The target was a ferrous iron transporter FeoA-like domain-containing protein from Bacteroidota.

Target sequence: MSVADAKTIRLSELPTGTRAVIKEHEQTDFKLTLMEMGCIPGEPVWIEMIAPMGDPMAIQIAGYYLSIRKQDAESIWVEVTPNYPNP

Starting nanobody, numbered sequentially along the chain: QVQLQESGGGLVQPGGSLRLSCAASGDTSNLFLGGWYRQSPGKQRELVATILPNRPTNHVYSVKGRFTISRENAKNAWYLQMNSLKPEDTGVYYCHAEDEDGGESWGQGTQVTVSS

Predicted starting complex, target first:
């Protein structure tokens, strides 16, 4: 994998603190639940904290923190926002 | 396992305020996320606010800035301050916690009724 498509990546691959926006969800059993909690296309998102064992992850979405498993985050595509002043 | 107990609900007039309290007991060392959900009549349960255990207060934007979630120095309690209450805020409010192992705990719920 290279930076050739760094603009759109899986949420699970987003570095902690990096801002992004939700692009789309893969079809999964929990897709509707995540969308009802605010994980909808166009919504800003970032990873705030990751539990010591790497799972679950706390993401900031729609003005609150949401706990998400890494497996679920792998099903969500985000577009990294390239113009942030700091990484 | 963590046990959660809510308090602070009740009947209030539109424009009033309530402060809900959630007390966590049991094995609280692994708490990852705390929060509040609500369920209005005829609707599905919805997330209201969340807080991270390692921070005293986090911004919460789930109800357009009228609600604030906070945590005392003791990591075992968090609060939902609800201001400018409206009839649509009526419902049962549930305290919720998630630990690092993926375990979830729910309180029994506290009724909030906003009515003239």

All structures were predicted, and every effect on binding was inferred from the modelled interfaces rather than measured.

## Step 1: Positions 33, 54 and 55

Changing the nanobody's leucine 33 to glutamine in CDR1, with asparagine 54 to lysine and arginine 55 to glutamate in CDR2, was predicted to be damaging. Leu33 had rested on target Leu66 and Ser67, Arg55 had formed a salt bridge with target Glu48, and Asn54 had no consistent partner. The variant could not be placed reliably. Charge repulsion from Glu48 was one possible cause.

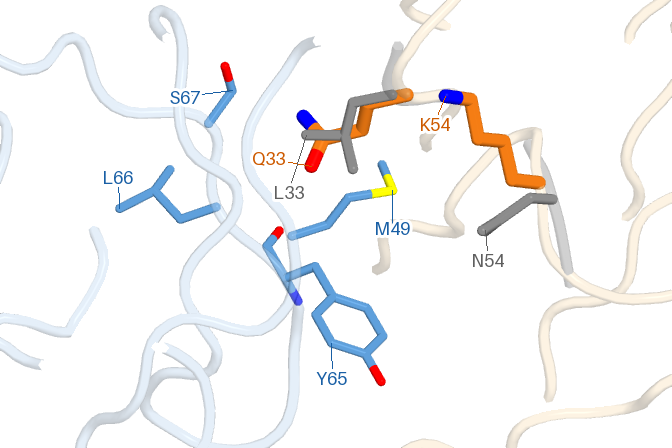
Leucine 33 to glutamine and asparagine 54 to lysine, overlaid on the earlier pose near target Tyr65, Leu66 and Ser67, with old side chains gray, new ones orange and target residues blue. In every panel, a dashed line is a polar contact in that particular model; the discussion ignores those that don't recur across predictions.

## Step 2: Positions 32, 98 and 100

Phenylalanine 32 to histidine in CDR1, combined with glutamate 98 to leucine and glutamate 100 to isoleucine in CDR3, ranked far worse. Phe32 had covered a largely nonpolar target patch comprising Met49, Ala51, Pro56, Met57 and Ala58. Glu98 had hydrogen-bonded to target Ser67, which a leucine side chain cannot do, and Glu100 had touched target Pro52. No dependable pose emerged, and the three effects could not be separated.

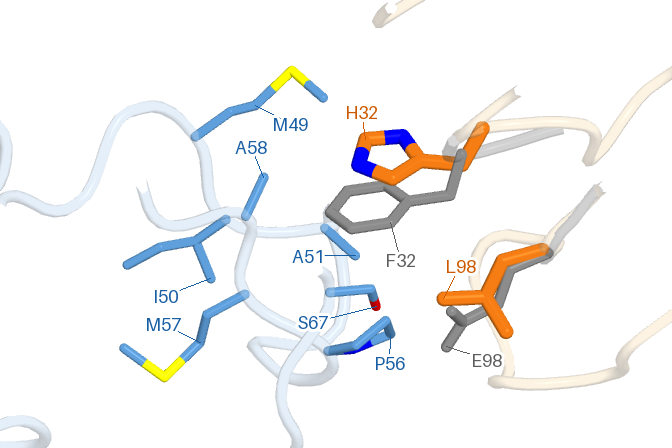
Phenylalanine 32 to histidine and glutamate 98 to leucine, overlaid on the earlier pose near target Met49, Pro56 and Ser67.

## Step 3: Position 33

Alone, leucine 33 to histidine ranked worse than the incumbent. The binding pose became uncertain, suggesting that a flat, polar ring was a poor replacement for leucine against the target strand carrying Leu66 and Ser67.

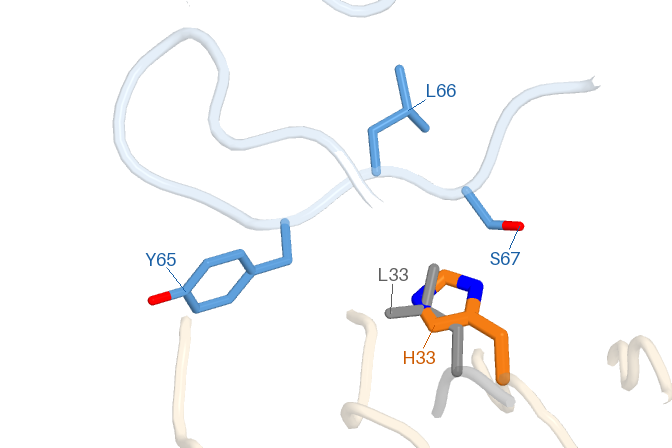
Leucine 33 to histidine beside target Tyr65, Leu66 and Ser67.

## Step 4: Positions 32, 50 and 52

Phenylalanine 32 to asparagine, with threonine 50 to serine and leucine 52 to glutamate in CDR2, was predicted to be severely damaging. Thr50 and Leu52 had both leaned on target Tyr65, with Thr50 also hydrogen-bonding to its backbone. All three substitutions reduced hydrophobic surface, which may explain why no convincing pose remained.

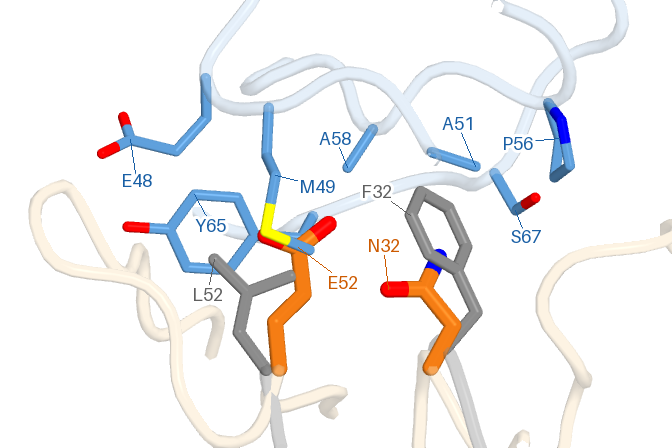
Phenylalanine 32 to asparagine and leucine 52 to glutamate, overlaid on the earlier pose near target Glu48, Met49 and Tyr65.

## Step 5: Position 100

Glutamate 100 to glutamine was predicted to be tolerated, ranking about level with the incumbent, which was retained. The similarly sized glutamine still lay against target Pro52, so this loop contact apparently did not need a negative charge.

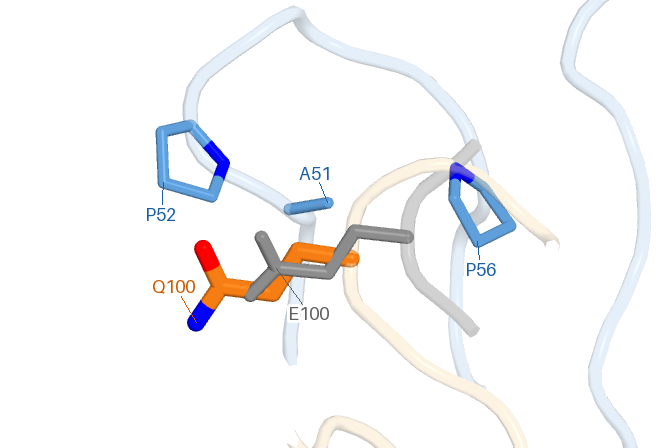
Glutamate 100 to glutamine beside target Ala51, Pro52 and Pro56.

## Step 6: Positions 33, 52 and 59

A far worse ranking followed leucine 33 to isoleucine, leucine 52 to threonine and histidine 59 to leucine. His59, in CDR2, had only grazed target Gly63, whereas the leucines had engaged the target's Tyr65 to Ser67 strand. Altered branching or lost bulk could have disturbed that fit, but without a reliable pose the cause remained open.

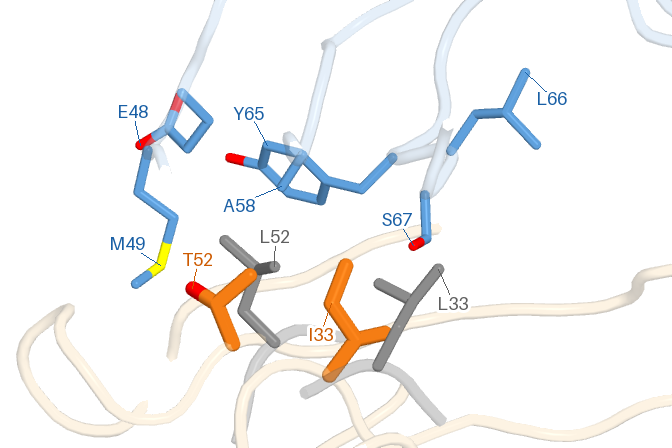
Leucine 33 to isoleucine and leucine 52 to threonine near target Met49, Tyr65 and Leu66.

## Step 7: Position 52

Leucine 52 to isoleucine was predicted to be advantageous, and the variant became the incumbent. Leucine had contacted only target Tyr65, while isoleucine also reached Glu48 and Met49 on another strand. Elsewhere, nanobody Tyr61 came to rest on target Tyr64. Moving the branch point without changing size or hydrophobicity seemed to improve the fit in this background.

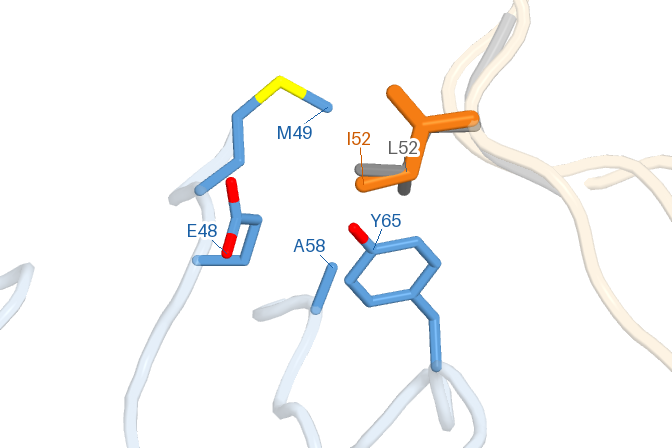
Leucine 52 to isoleucine among target Glu48, Met49, Ala58 and Tyr65.

## Step 8: Positions 32, 102 and 104

Phenylalanine 32 to leucine, together with glycine 102 to phenylalanine and glutamate 104 to aspartate in CDR3, ranked far worse and left the pose unresolved. Gly102 had merely brushed target Pro56 and Arg69, and Glu104 had made no lasting contact. Loss of the ring at 32 was a plausible cause, although new bulk at 102 could also have interfered.

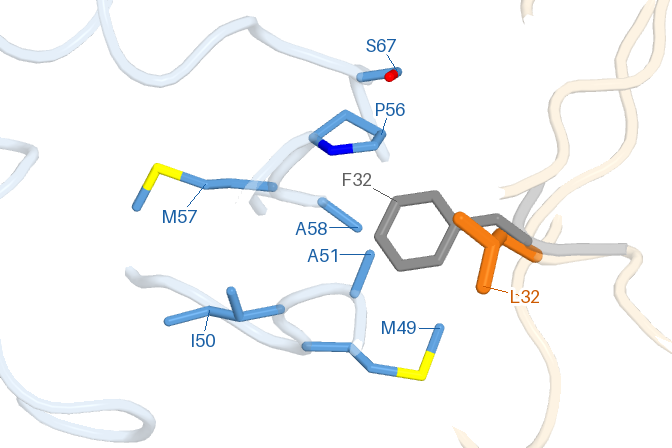
Phenylalanine 32 to leucine, overlaid on the earlier pose near target Met49, Pro56 and Ala58.

## Step 9: Position 102

Glycine 102 to tryptophan ranked better and was carried forward. Where glycine had offered almost no surface, tryptophan spread across target Asp55, Pro56, Ser67, Ile68 and Arg69 and hydrogen-bonded to Asp55. An indole provides both a broad face and a hydrogen-bond donor, which probably suited this partly polar site. The contact between nanobody Tyr61 and target Tyr64 disappeared.

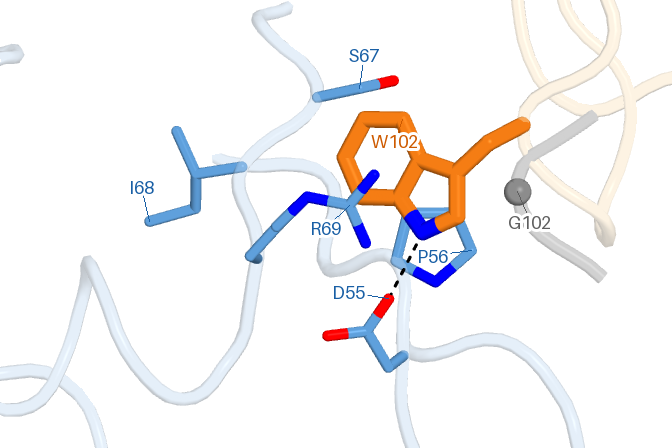
Glycine 102 to tryptophan among target Asp55, Pro56, Ser67, Ile68 and Arg69.

## Step 10: Position 52

Isoleucine 52 to arginine was predicted to be highly damaging, and no credible pose was found. Although target Glu48 offered an opposite charge nearby, a long, charged side chain was probably ill suited to the space beside target Met49 and Tyr65.

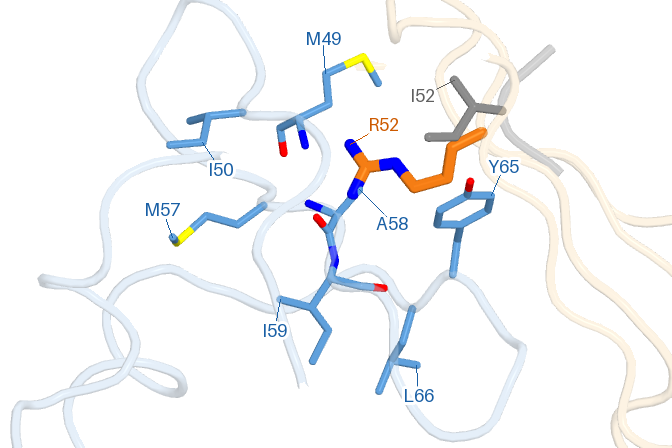
Isoleucine 52 to arginine, overlaid on the earlier pose near target Met49, Ala58 and Tyr65.

## Step 11: Positions 33, 55 and 99

Leucine 33 to glutamine, arginine 55 to tyrosine and, in CDR3, aspartate 99 to valine together ranked far worse. Leu33 had by now been touching target Tyr65 as well as Leu66 and Ser67, while Asp99 had scarcely reached target Pro56. The pose was indeterminate. Added polarity at 33 or removal of the salt bridge to target Glu48 may have contributed.

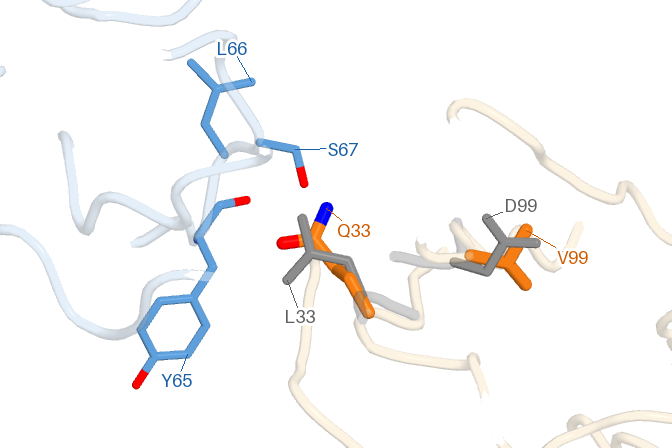
Leucine 33 to glutamine and aspartate 99 to valine, overlaid on the earlier pose near target Tyr65, Leu66 and Ser67.

## Step 12: Position 52

With isoleucine 52 to glycine, the design ranked far worse and could not be positioned with confidence. Glycine left no side chain to meet target Glu48, Met49 and Tyr65, and its flexibility may also have loosened CDR2.

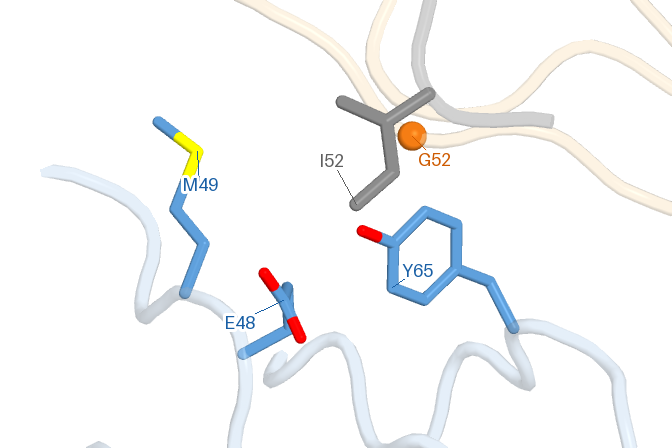
Isoleucine 52 to glycine beside target Glu48, Met49 and Tyr65.

## Step 13: Positions 52, 55 and 57

Three CDR2 substitutions, isoleucine 52 to leucine, arginine 55 to histidine and threonine 57 to serine, were jointly predicted to be advantageous and became part of the incumbent. The restored leucine kept the isoleucine's partners and added target Ala58, so its reach evidently depended on its surroundings. His55 replaced the salt bridge to target Glu48 with a hydrogen bond and also lay against target Met49. Position 57 still made no stable contact.

Elsewhere, framework Ser62 gained a hydrogen bond to the backbone of target Gly63, while nanobody Glu100 left target Pro52. Closer packing around Met49 may have helped, but no single substitution could be credited.

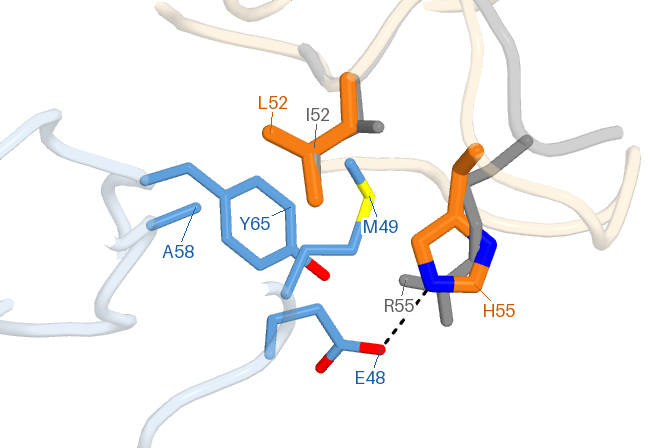
Isoleucine 52 to leucine and arginine 55 to histidine among target Glu48, Met49, Ala58 and Tyr65.

## Step 14: Positions 32, 50 and 102

The combination of phenylalanine 32 to methionine, threonine 50 to serine and tryptophan 102 to phenylalanine ranked far worse, with no trustworthy pose. It removed the ring at 32, a methyl group near target Tyr65 and the indole that could hydrogen-bond to target Asp55. Any of these losses might have mattered.

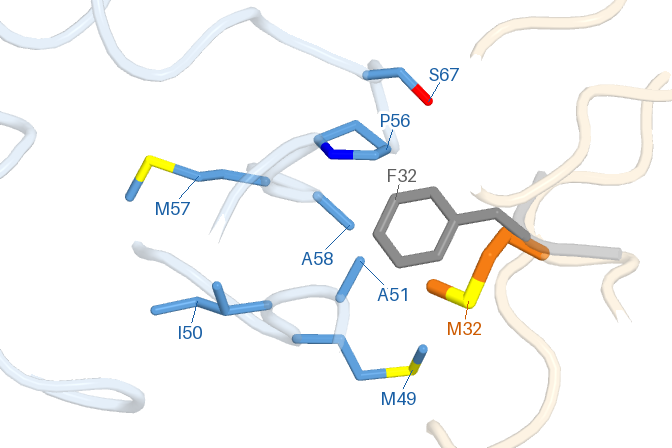
Phenylalanine 32 to methionine, overlaid on the earlier pose near target Met49, Pro56 and Ala58.

## Step 15: Position 52

Leucine 52 to tryptophan was predicted to be strongly damaging. The model no longer settled on a pose, perhaps because the indole was too large for the space bounded by target Glu48, Met49, Ala58 and Tyr65.

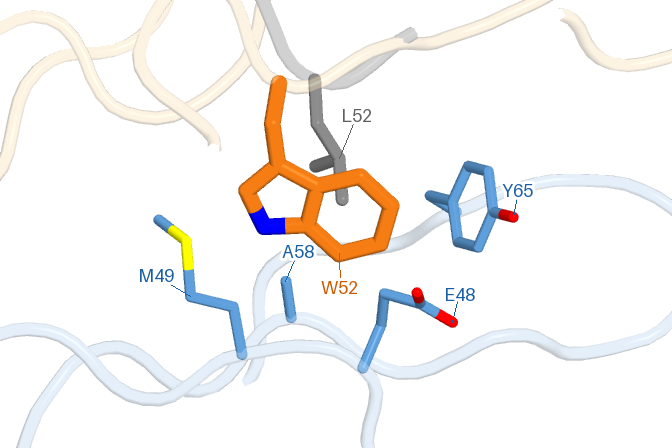
Leucine 52 to tryptophan among target Glu48, Met49, Ala58 and Tyr65.

## Step 16: Position 32

Phenylalanine 32 to isoleucine ranked far worse and gave no well-defined pose. Since isoleucine is also nonpolar, hydrophobicity alone appeared insufficient for the target patch around Met49 and Pro56.

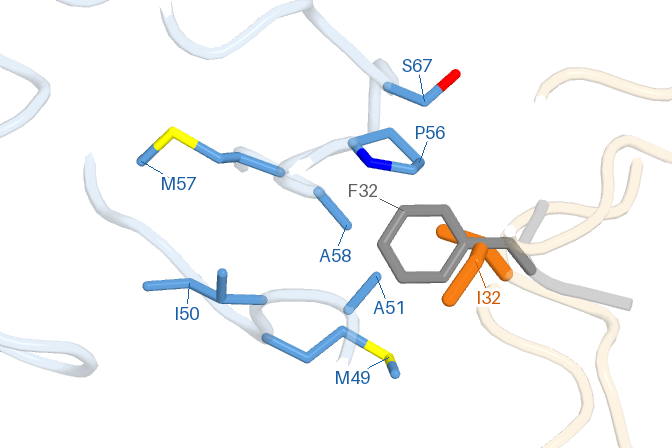
Phenylalanine 32 to isoleucine near target Met49, Ala51, Pro56, Met57 and Ala58.

## Step 17: Position 32

Made alone, phenylalanine 32 to leucine was predicted to be very damaging. Leucine retained target Met49, Pro56 and Ala58 but lost Ala51 and Met57, suggesting that the broader ring was needed to span the patch. The rest of the interface shifted too: nanobody Ser62 lost its hydrogen bond, target Ser67 contacted nanobody Leu33 instead of Trp102, and nanobody Glu100 returned to target Pro52.

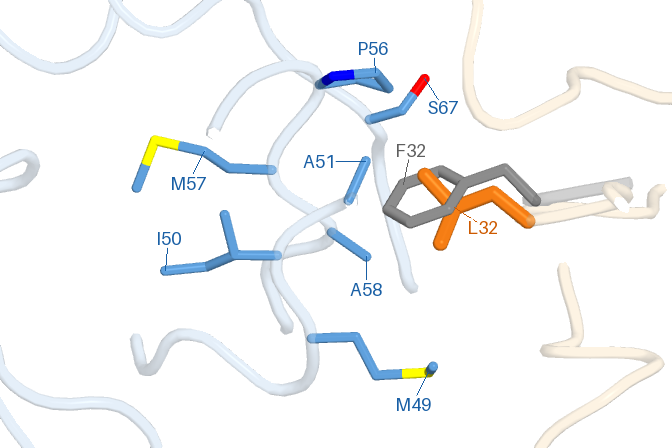
Phenylalanine 32 to leucine near target Met49, Ala51, Pro56, Met57 and Ala58.

## Step 18: Positions 33, 52 and 100

Leucine 33 to tyrosine, leucine 52 to isoleucine and glutamate 100 to asparagine ranked far worse as a set, leaving the pose in doubt. Leu33 had sat against target Tyr65 and Leu66, and Glu100 against target Ala51. Because isoleucine had previously suited position 52, crowding by tyrosine was a reasonable but unproven explanation.

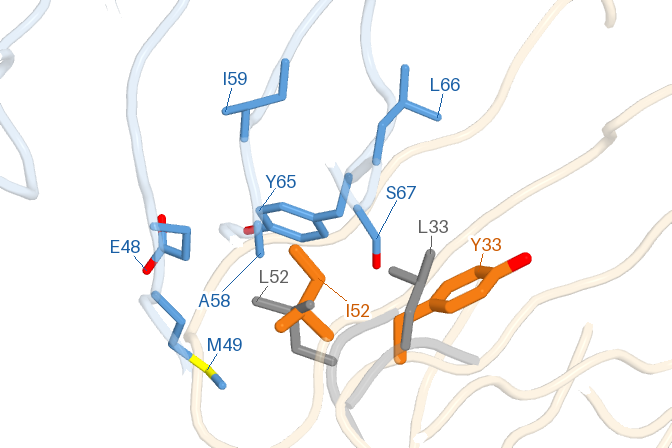
Leucine 52 to isoleucine and leucine 33 to tyrosine, overlaid on the earlier pose near target Met49, Tyr65 and Leu66.

## The resulting design

The best design came from step 13 and ranked far better than the start, with moderate confidence in its predicted interface. Its net substitutions were arginine 55 to histidine, threonine 57 to serine and glycine 102 to tryptophan.

Final sequence: QVQLQESGGGLVQPGGSLRLSCAASGDTSNLFLGGWYRQSPGKQRELVATILPNHPSNHVYSVKGRFTISRENAKNAWYLQMNSLKPEDTGVYYCHAEDEDWGESWGQGTQVTVSS

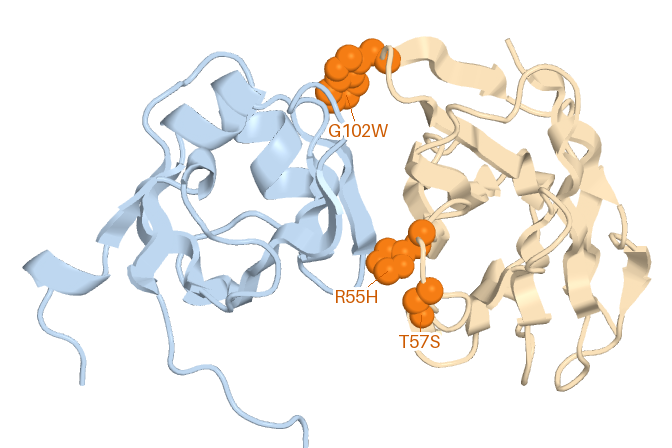
The final complex, with the target pale blue, the nanobody pale orange and side chains differing from the start as orange spheres.

The predictions favored a binder with Phe32 spanning the target's nonpolar patch around Met49 and Pro56, and Trp102 covering the adjacent surface while hydrogen-bonding to target Asp55. They preferred leucine at 33 against target Leu66, and a medium-sized aliphatic residue, leucine or isoleucine, at 52 between target Met49 and Tyr65. Position 55 engaged target Glu48 through either arginine or histidine, while position 100 tolerated glutamine. The hydrogen bonds from Thr50 to the backbone of target Tyr65 and from Glu98 to target Ser67 persisted, although neither was tested alone. The clearest choices to avoid were aliphatic replacements for Phe32, histidine at 33, and arginine, glycine or tryptophan at 52.